The target is a thioredoxin domain-containing protein from Bacteroidota.

Target sequence: MTDSLKQKIATEKGLIAYFYSDRCAPCISLRPKVSQMVGGGFPGMGLVFINSEDHPETTAHFSVFANPAIIVFFEGKEYRRYSKYISINELGGDIERIYTMVFE

Starting minibinder sequence: NRRRTRREEMEDEIFLLELKKIRKLRRIKRELAEQGVPPEEIEEEVEEAEARLQAAVEAEAEAVRERYRAQ

Folding the sequences together gives this model.
């Protein structure tokens, strides 16, 4: 998982990595909202889901310490990360500001 | 839409400078490959270009920080 995620980060113009746990109720309720927001507003962004319990080495490599966690990348570079109490409106607004410049 | 803090505005400007550098390096690599330049020579050219572009980005980023500090 770690190498394949690093490869996607390096090759895609925009990528959202969503770290979750099956026992994390906020993760479960937030996941479909993130998918809808990305699919509806940011079709150029890749979206990858990482189960933190199934991939502890990947989770540690990216310094993820809590779920849910979201890391946003543009052109292989980390833009921002979010954890625990994530607002879809804040996430979407932050992505939009860079997305419009990257995907013209 | 959440209003950005001054720090977030500054960070976004600097982030975009770094993306511009990354895109320039990718364009250079692509153009050299199109010209048939051997891979090891492309790597050398990209390393040299990165050093120059990084120095420019650092100077531009500092100017951005100064502008926000003065506000």
């Amino acid at each position: 998982m770690t190498d394949s995620l690093k490869q996607k980060i390096a090759t895609e113009k925009g990528l959202i990595a969503y770290f979750y746990s099956d026992r994390c109720a906020p993760c479960i309720s937030l996941r479909p909202k993130v998918s809808q927001m990305v699919g509806g507003g940011f079709p150029g962004m890749g979206l990858v889901f990482i189960n933190s319990e199934d991939h502890p080495e990947t989770t540690a490599h990216f310094s993820v310490f809590a779920n849910p966690a979201i890391i946003v990348f543009f052109e292989g570079k980390e833009y921002r990360r979010y954890s625990k109490y994530i607002s879809i409106n804040e996430l979407g607004g932050d992505i939009e500001r860079i997305y419009t410049m990257v995907f013209e | 839409n959440r209003r950005r803090t001054r720090r977030e505005e500054m960070e976004d400007e600097i982030f975009l400078l770094e993306l511009k550098k990354i895109r320039k390096l990718r364009r250079i690599k692509r153009e050299l490959a199109e010209q048939g330049v051997p891979p090891e020579e492309i790597e050398e050219e990209v390393e040299e270009a990165e050093a120059r572009l990084q120095a420019a980005v650092e100077a531009e980023a500092e100017a951005v920080r100064e502008r926000y500090r003065a506000q």

All structures and binding effects described here are computed by a model, and none is measured.

## Mutant 1: R4N+D12G

In the starting design, the first reference, binder R4 lies against the like-charged target R97. Binder D12 forms salt bridges with target R80 and R97, hydrogen-bonds to Y79 and contacts I98. R4N+D12G is predicted to bind far worse. N4 makes no stable contact, and G12 only grazes the target. The likelier cause is the loss of an aspartate that pairs with the target's arginines, although glycine may also weaken the helix.

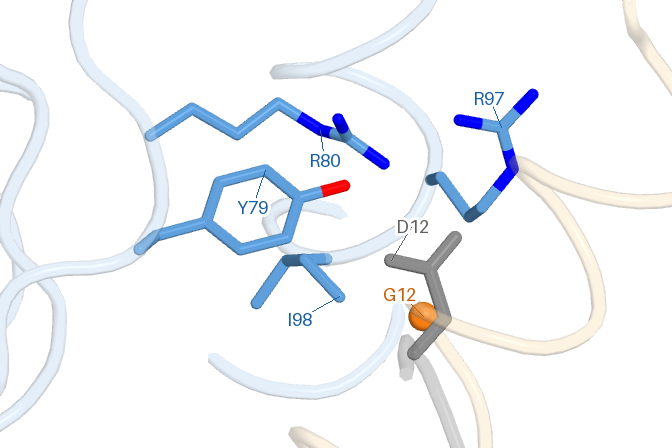
D12G beside target Y79, R80, R97 and I98, with the old side chain gray, the new one orange and target residues blue. In every panel, a dashed line is a polar contact in that particular model; the text counts only contacts that most of the models share.

## Mutant 2: R4Q+E18D

Binder R4 rests against target R97, and binder E18 against target K77. R4Q+E18D is predicted to be tolerated without clear benefit, so the reference stands. Q4 keeps its contact without the charge clash, and D18 adds a salt bridge to K77. Both look favorable, but exposed charge interactions often contribute little.

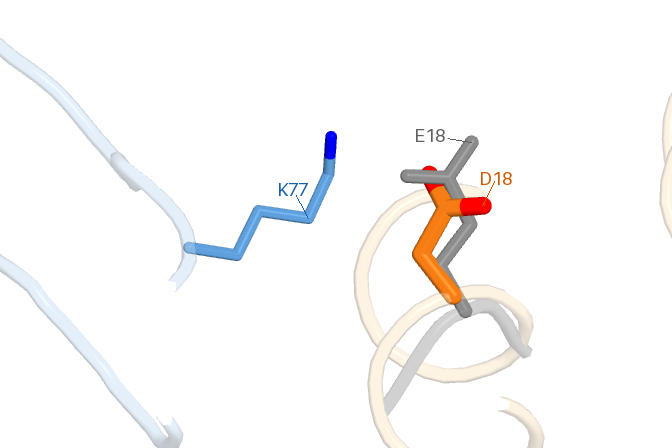
E18D beside target K77.

## Mutant 3: F15Y+R23V+E50D

Binder F15 sits among target F74, K77, E78, Y79 and I98. Binder R23 bridges to target E75 and hydrogen-bonds to the V102 backbone, but lies near the target's positive K13. Binder E50 is off the interface. The mutant is predicted to bind better and becomes the reference. Y15 retains the ring contacts and adds hydrogen bonds to the backbone of target F74 and K77, while V23 touches E75 and removes the repulsion with K13. Either change could contribute.

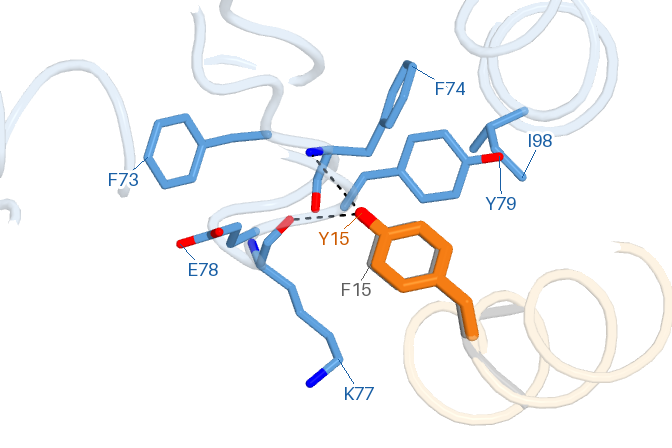
F15Y among target F74, K77, E78, Y79 and I98.

## Mutant 4: E8I+Y15M+L16M

Binder E8 pairs with target R80, binder Y15 occupies the site around target F74 and Y79, and binder L16 meets target I98 and M101. E8I+Y15M+L16M is predicted to be severely damaging and is discarded. The model cannot place this binder reliably. Flexible methionine may substitute poorly for a flat ring, but the other substitutions could share the responsibility.

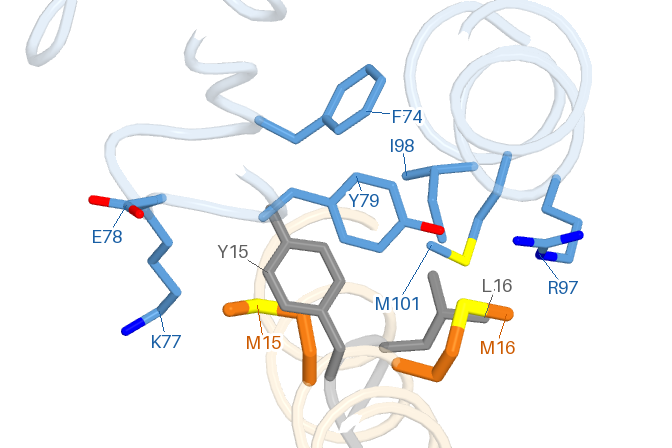
Y15M and L16M near target F74, Y79, I98 and M101.

## Mutant 5: R4P+E58D

Binder R4, in the N-terminal loop, still adjoins target R97, while binder E58, in the second helix, makes no lasting contact. This pair is predicted to be advantageous and is carried forward. P4 keeps the R97 contact, binder E11 gains a salt bridge to target R80, and D58 stays clear of the target. Since glutamine also removed the charge at position 4 without evident gain, proline may help by stiffening the loop.

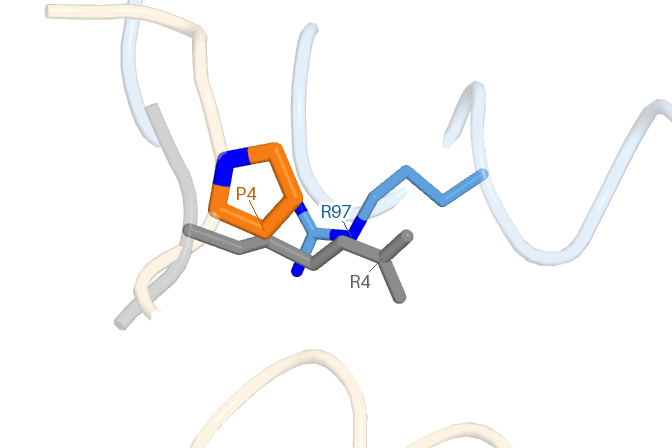
R4P beside target R97.

## Mutant 6: N1T+E8A+L16I

Binder N1 brushes target N89. Binder E8 bridges to target R80 but lies near the acidic E90 and D94, and binder L16 covers target I98 and M101. The mutant is predicted to bind worse, leaving the reference unchanged. T1 has no stable contact, A8 loses the salt bridge, and I16 keeps leucine's partners. The missing bridge or a poorer fit of β-branched isoleucine in the helix could account for the decline.

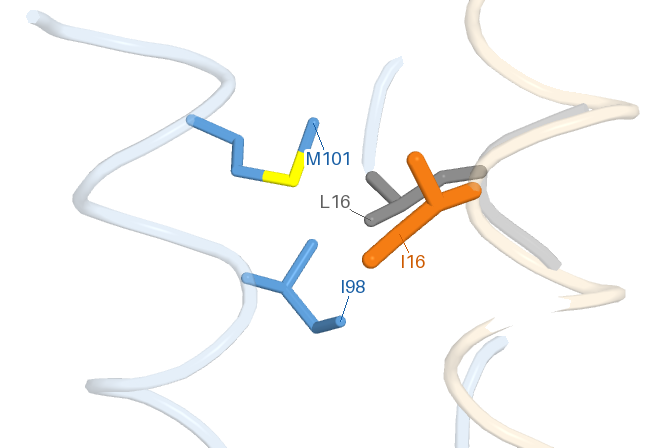
L16I against target I98 and M101.

## Mutant 7: Y15F+E31R

Binder Y15 hydrogen-bonds to the backbone of target F74 and K77, whereas binder E31 has no steady partner on the target. Y15F+E31R is predicted to bind about as well as the reference, which is retained. F15 loses the hydrogen bonds but keeps the ring contacts, and R31 remains off the interface. The ring therefore seems to matter more than the hydroxyl, and the gain in mutant 3 may owe more to R23V.

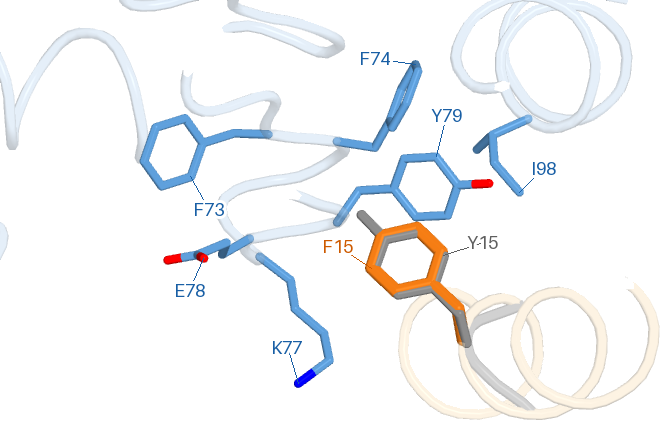
Y15F among target F74, K77, E78, Y79 and I98.

## Mutant 8: Y15V+L19E+R26M

Binder Y15 and L19 both contact target F74 and K77, and L19 also meets E75. Binder R26 holds target E75 through a salt bridge and a backbone hydrogen bond. The combination is predicted to bind far worse and is dropped. No dependable complex emerges, plausibly because it removes the ring, puts an acid on a partly nonpolar patch and abolishes a charge pair all at once.

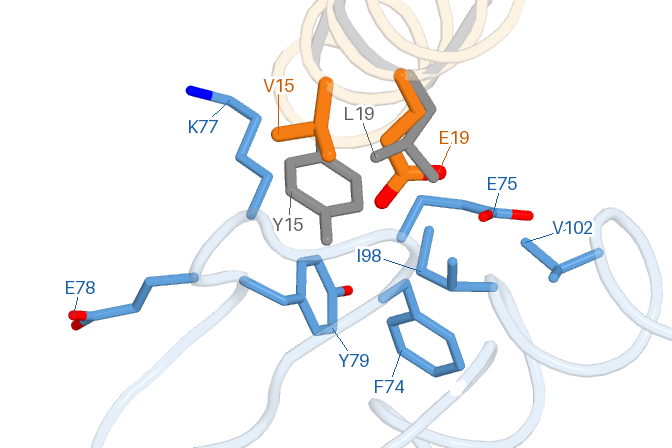
Y15V and L19E laid onto the reference pose, near target F74, E75, K77 and Y79.

## Mutant 9: I22H+V23I

Binder I22 leans on target K77, and binder V23 on target E75. I22H+V23I is predicted to be damaging and is not kept. Both contacts persist and H22 adds a hydrogen bond to the E75 backbone, but binder Y15 loses its bond to target F74. Since that bond appears dispensable, the contacts do not readily explain the result.

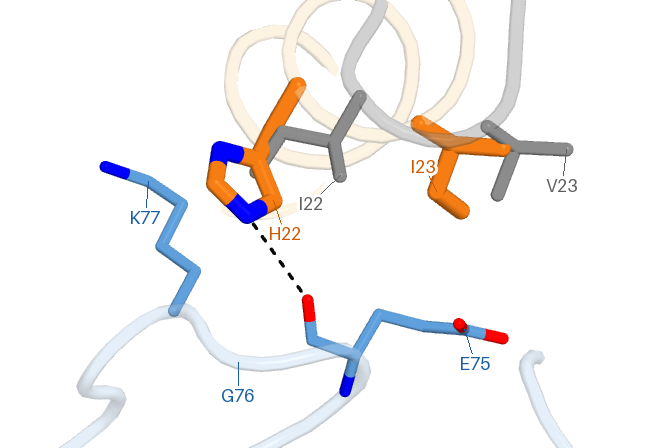
I22H and V23I beside target E75, G76 and K77.

## Mutant 10: D12E+I22Y+R26A

Binder D12 engages target Y79, R80, R97 and I98, while binder I22 contacts target K77 and binder R26 bridges to target E75. This mutant is predicted to bind much worse, and the reference stands. The binder adopts a different pose in which E12 only skims R80. Y22 still meets K77, and A26 touches E75 without a salt bridge. Glutamate may be too long for the aspartate's site, although the other substitutions could also drive the shift.

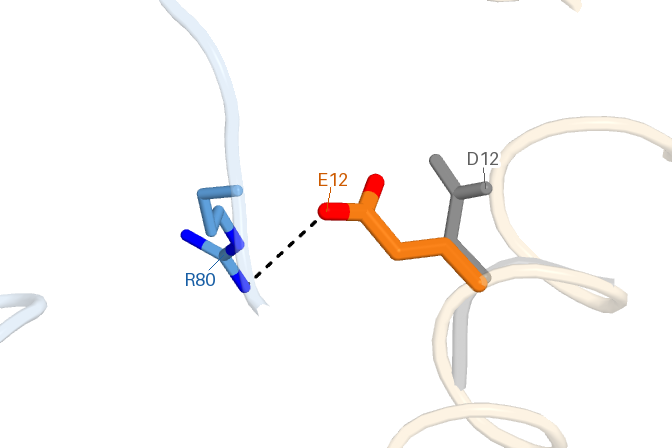
D12E near target R80, with the old binder laid onto the new pose.

## Mutant 11: D12W+I22R

Binder D12 pairs with target R80 and R97, and binder I22 lies along target K77. D12W+I22R is predicted to be strongly damaging and is set aside. The binding mode becomes uncertain. Bulky, neutral tryptophan cannot replace the salt bridges, and R22 would bring a positive charge toward the target's lysine.

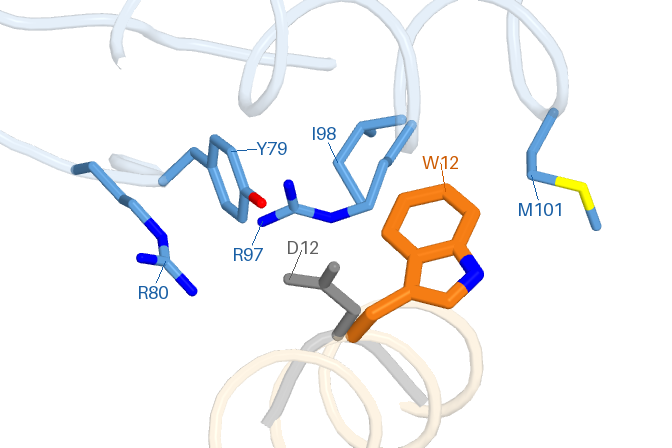
D12W laid onto the reference pose, near target Y79, R80, R97, I98 and M101.

## Mutant 12: P4I+Y15H

Binder P4 contacts target R97, and binder Y15 lies among target F74, Y79 and I98. Predicted binding is far worse with P4I+Y15H, so neither substitution is kept. No reliable arrangement is found. Histidine, though aromatic, may be too small and polar for this site, and the loss of proline may add to the effect.

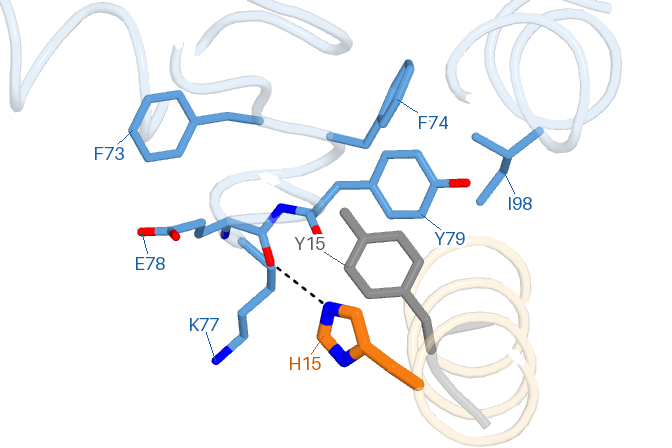
Y15H among target F74, K77, E78, Y79 and I98.

## Mutant 13: Y15H+I22A

Binder Y15 and I22 both touch target K77, with Y15 also reaching F74, Y79 and I98. This mutant is predicted to bind far worse and is discarded. Again the model cannot settle on a complex. Y15H is the substitution shared with mutant 12, which strengthens the case against histidine, though it is never tested alone.

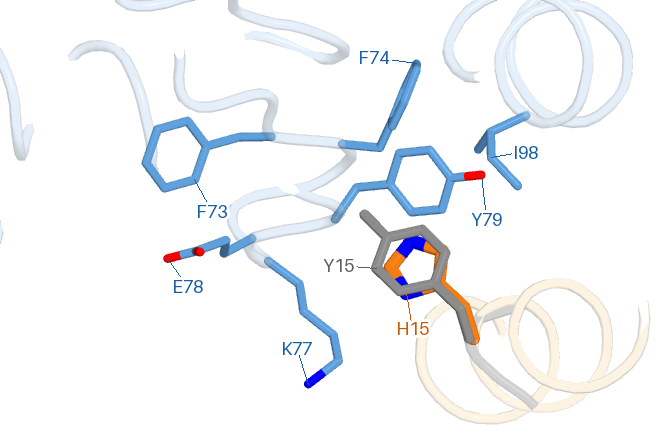
Y15H laid onto the reference pose, among target F74, K77, E78, Y79 and I98.

## Mutant 14: R2H+E9L+L19I

Binder R2 lightly contacts target N89 and R97, binder E9 has no stable contact, and binder L19 meets target F74, E75 and K77. The set is predicted to be advantageous and defines the new reference. H2 settles against target E90, L9 grazes R97, and I19 keeps F74 and E75 while releasing K77. Less positive charge near R97 or a closer fit at F74 might help, but the individual effects are unresolved.

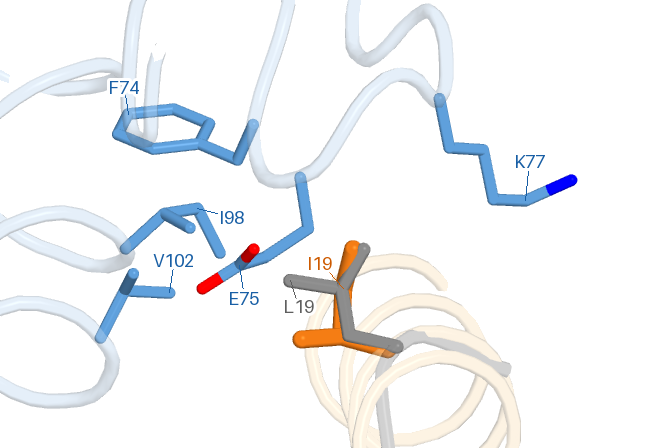
L19I near target F74, E75, K77, I98 and V102.

## Mutant 15: L9F+I19E

Binder L9 makes marginal contact with target R97, and binder I19 rests on target F74 and E75. L9F+I19E is predicted to be highly damaging and is not adopted. The binder has no well-defined placement. As in mutant 8, glutamate at position 19 would face a nonpolar ring and another acid, making it the likelier cause.

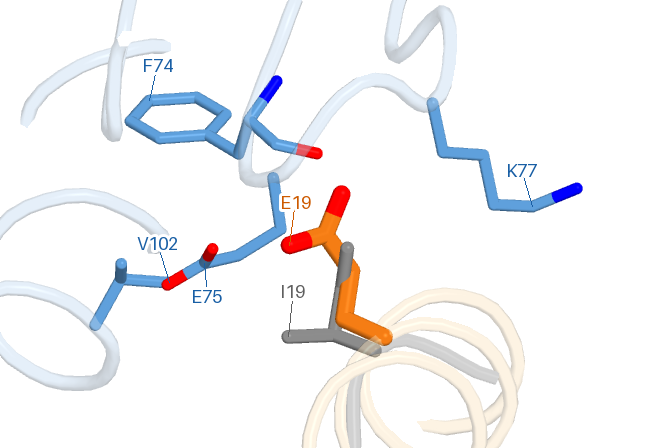
I19E laid onto the reference pose, near target F74, E75, K77 and V102.

## Mutant 16: E8A+Y15F+E31R

Binder E8 bridges to target R80 near the acidic E90 and D94, binder Y15 bonds to the target backbone at F74 and K77, and binder E31 is off the interface. The mutant is predicted to be tolerated, with essentially no change, so the reference remains. A8 hydrogen-bonds to R80 through its backbone, F15 keeps most ring contacts, and R31 finds no partner. The E8 salt bridge may be offset by repulsion from the nearby acids, which shifts suspicion in mutant 6 toward L16I or N1T.

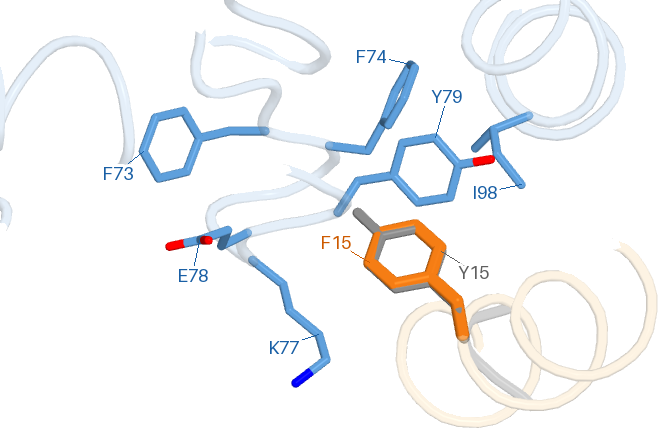
Y15F among target F74, K77, E78, Y79 and I98.

## The final design and the target's preferences

The best design is mutant 14, carrying R2H+R4P+E9L+F15Y+L19I+R23V+E50D+E58D. It is predicted to bind far better than the starting design, with a confidently modelled interface.

Final sequence: NHRPTRRELMEDEIYLLEIKKIVKLRRIKRELAEQGVPPEEIEEEVEEADARLQAAVDAEAEAVRERYRAQ

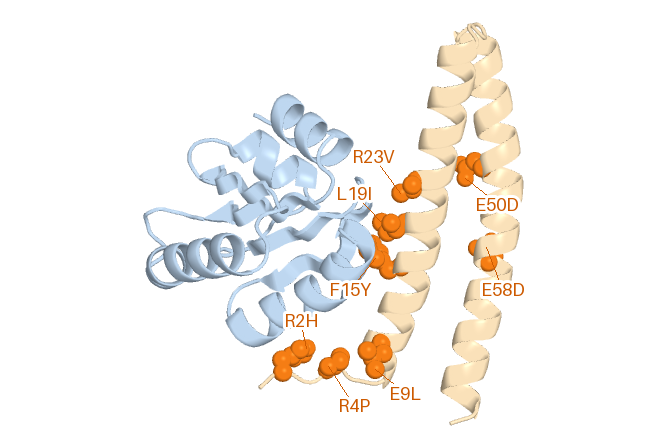
The final complex, with the target pale blue, the binder pale orange and side chains that differ from the start as orange spheres.

The predictions favor an interface carried by binder positions 12, 15 and 19 of the first helix, although every substitution is tested in combination. Position 12 calls for aspartate, pairing with target R80 and R97 and bonding to Y79. Position 15 calls for tyrosine or phenylalanine against target F74, Y79 and I98, and position 19 for isoleucine or leucine against F74.

Around this core, the favored binder residues are L16 against target I98 and M101, I22 along K77, and V23 and R26 at E75. In the N-terminal loop, the better designs place proline beside target R97. Binder positions 8, 18 and 31 appear more permissive.

The changes to avoid, on these predictions, are glycine, glutamate or tryptophan at position 12, methionine, valine or histidine at 15, and glutamate at 19. An added hydrogen bond or salt bridge does not by itself ensure better predicted binding.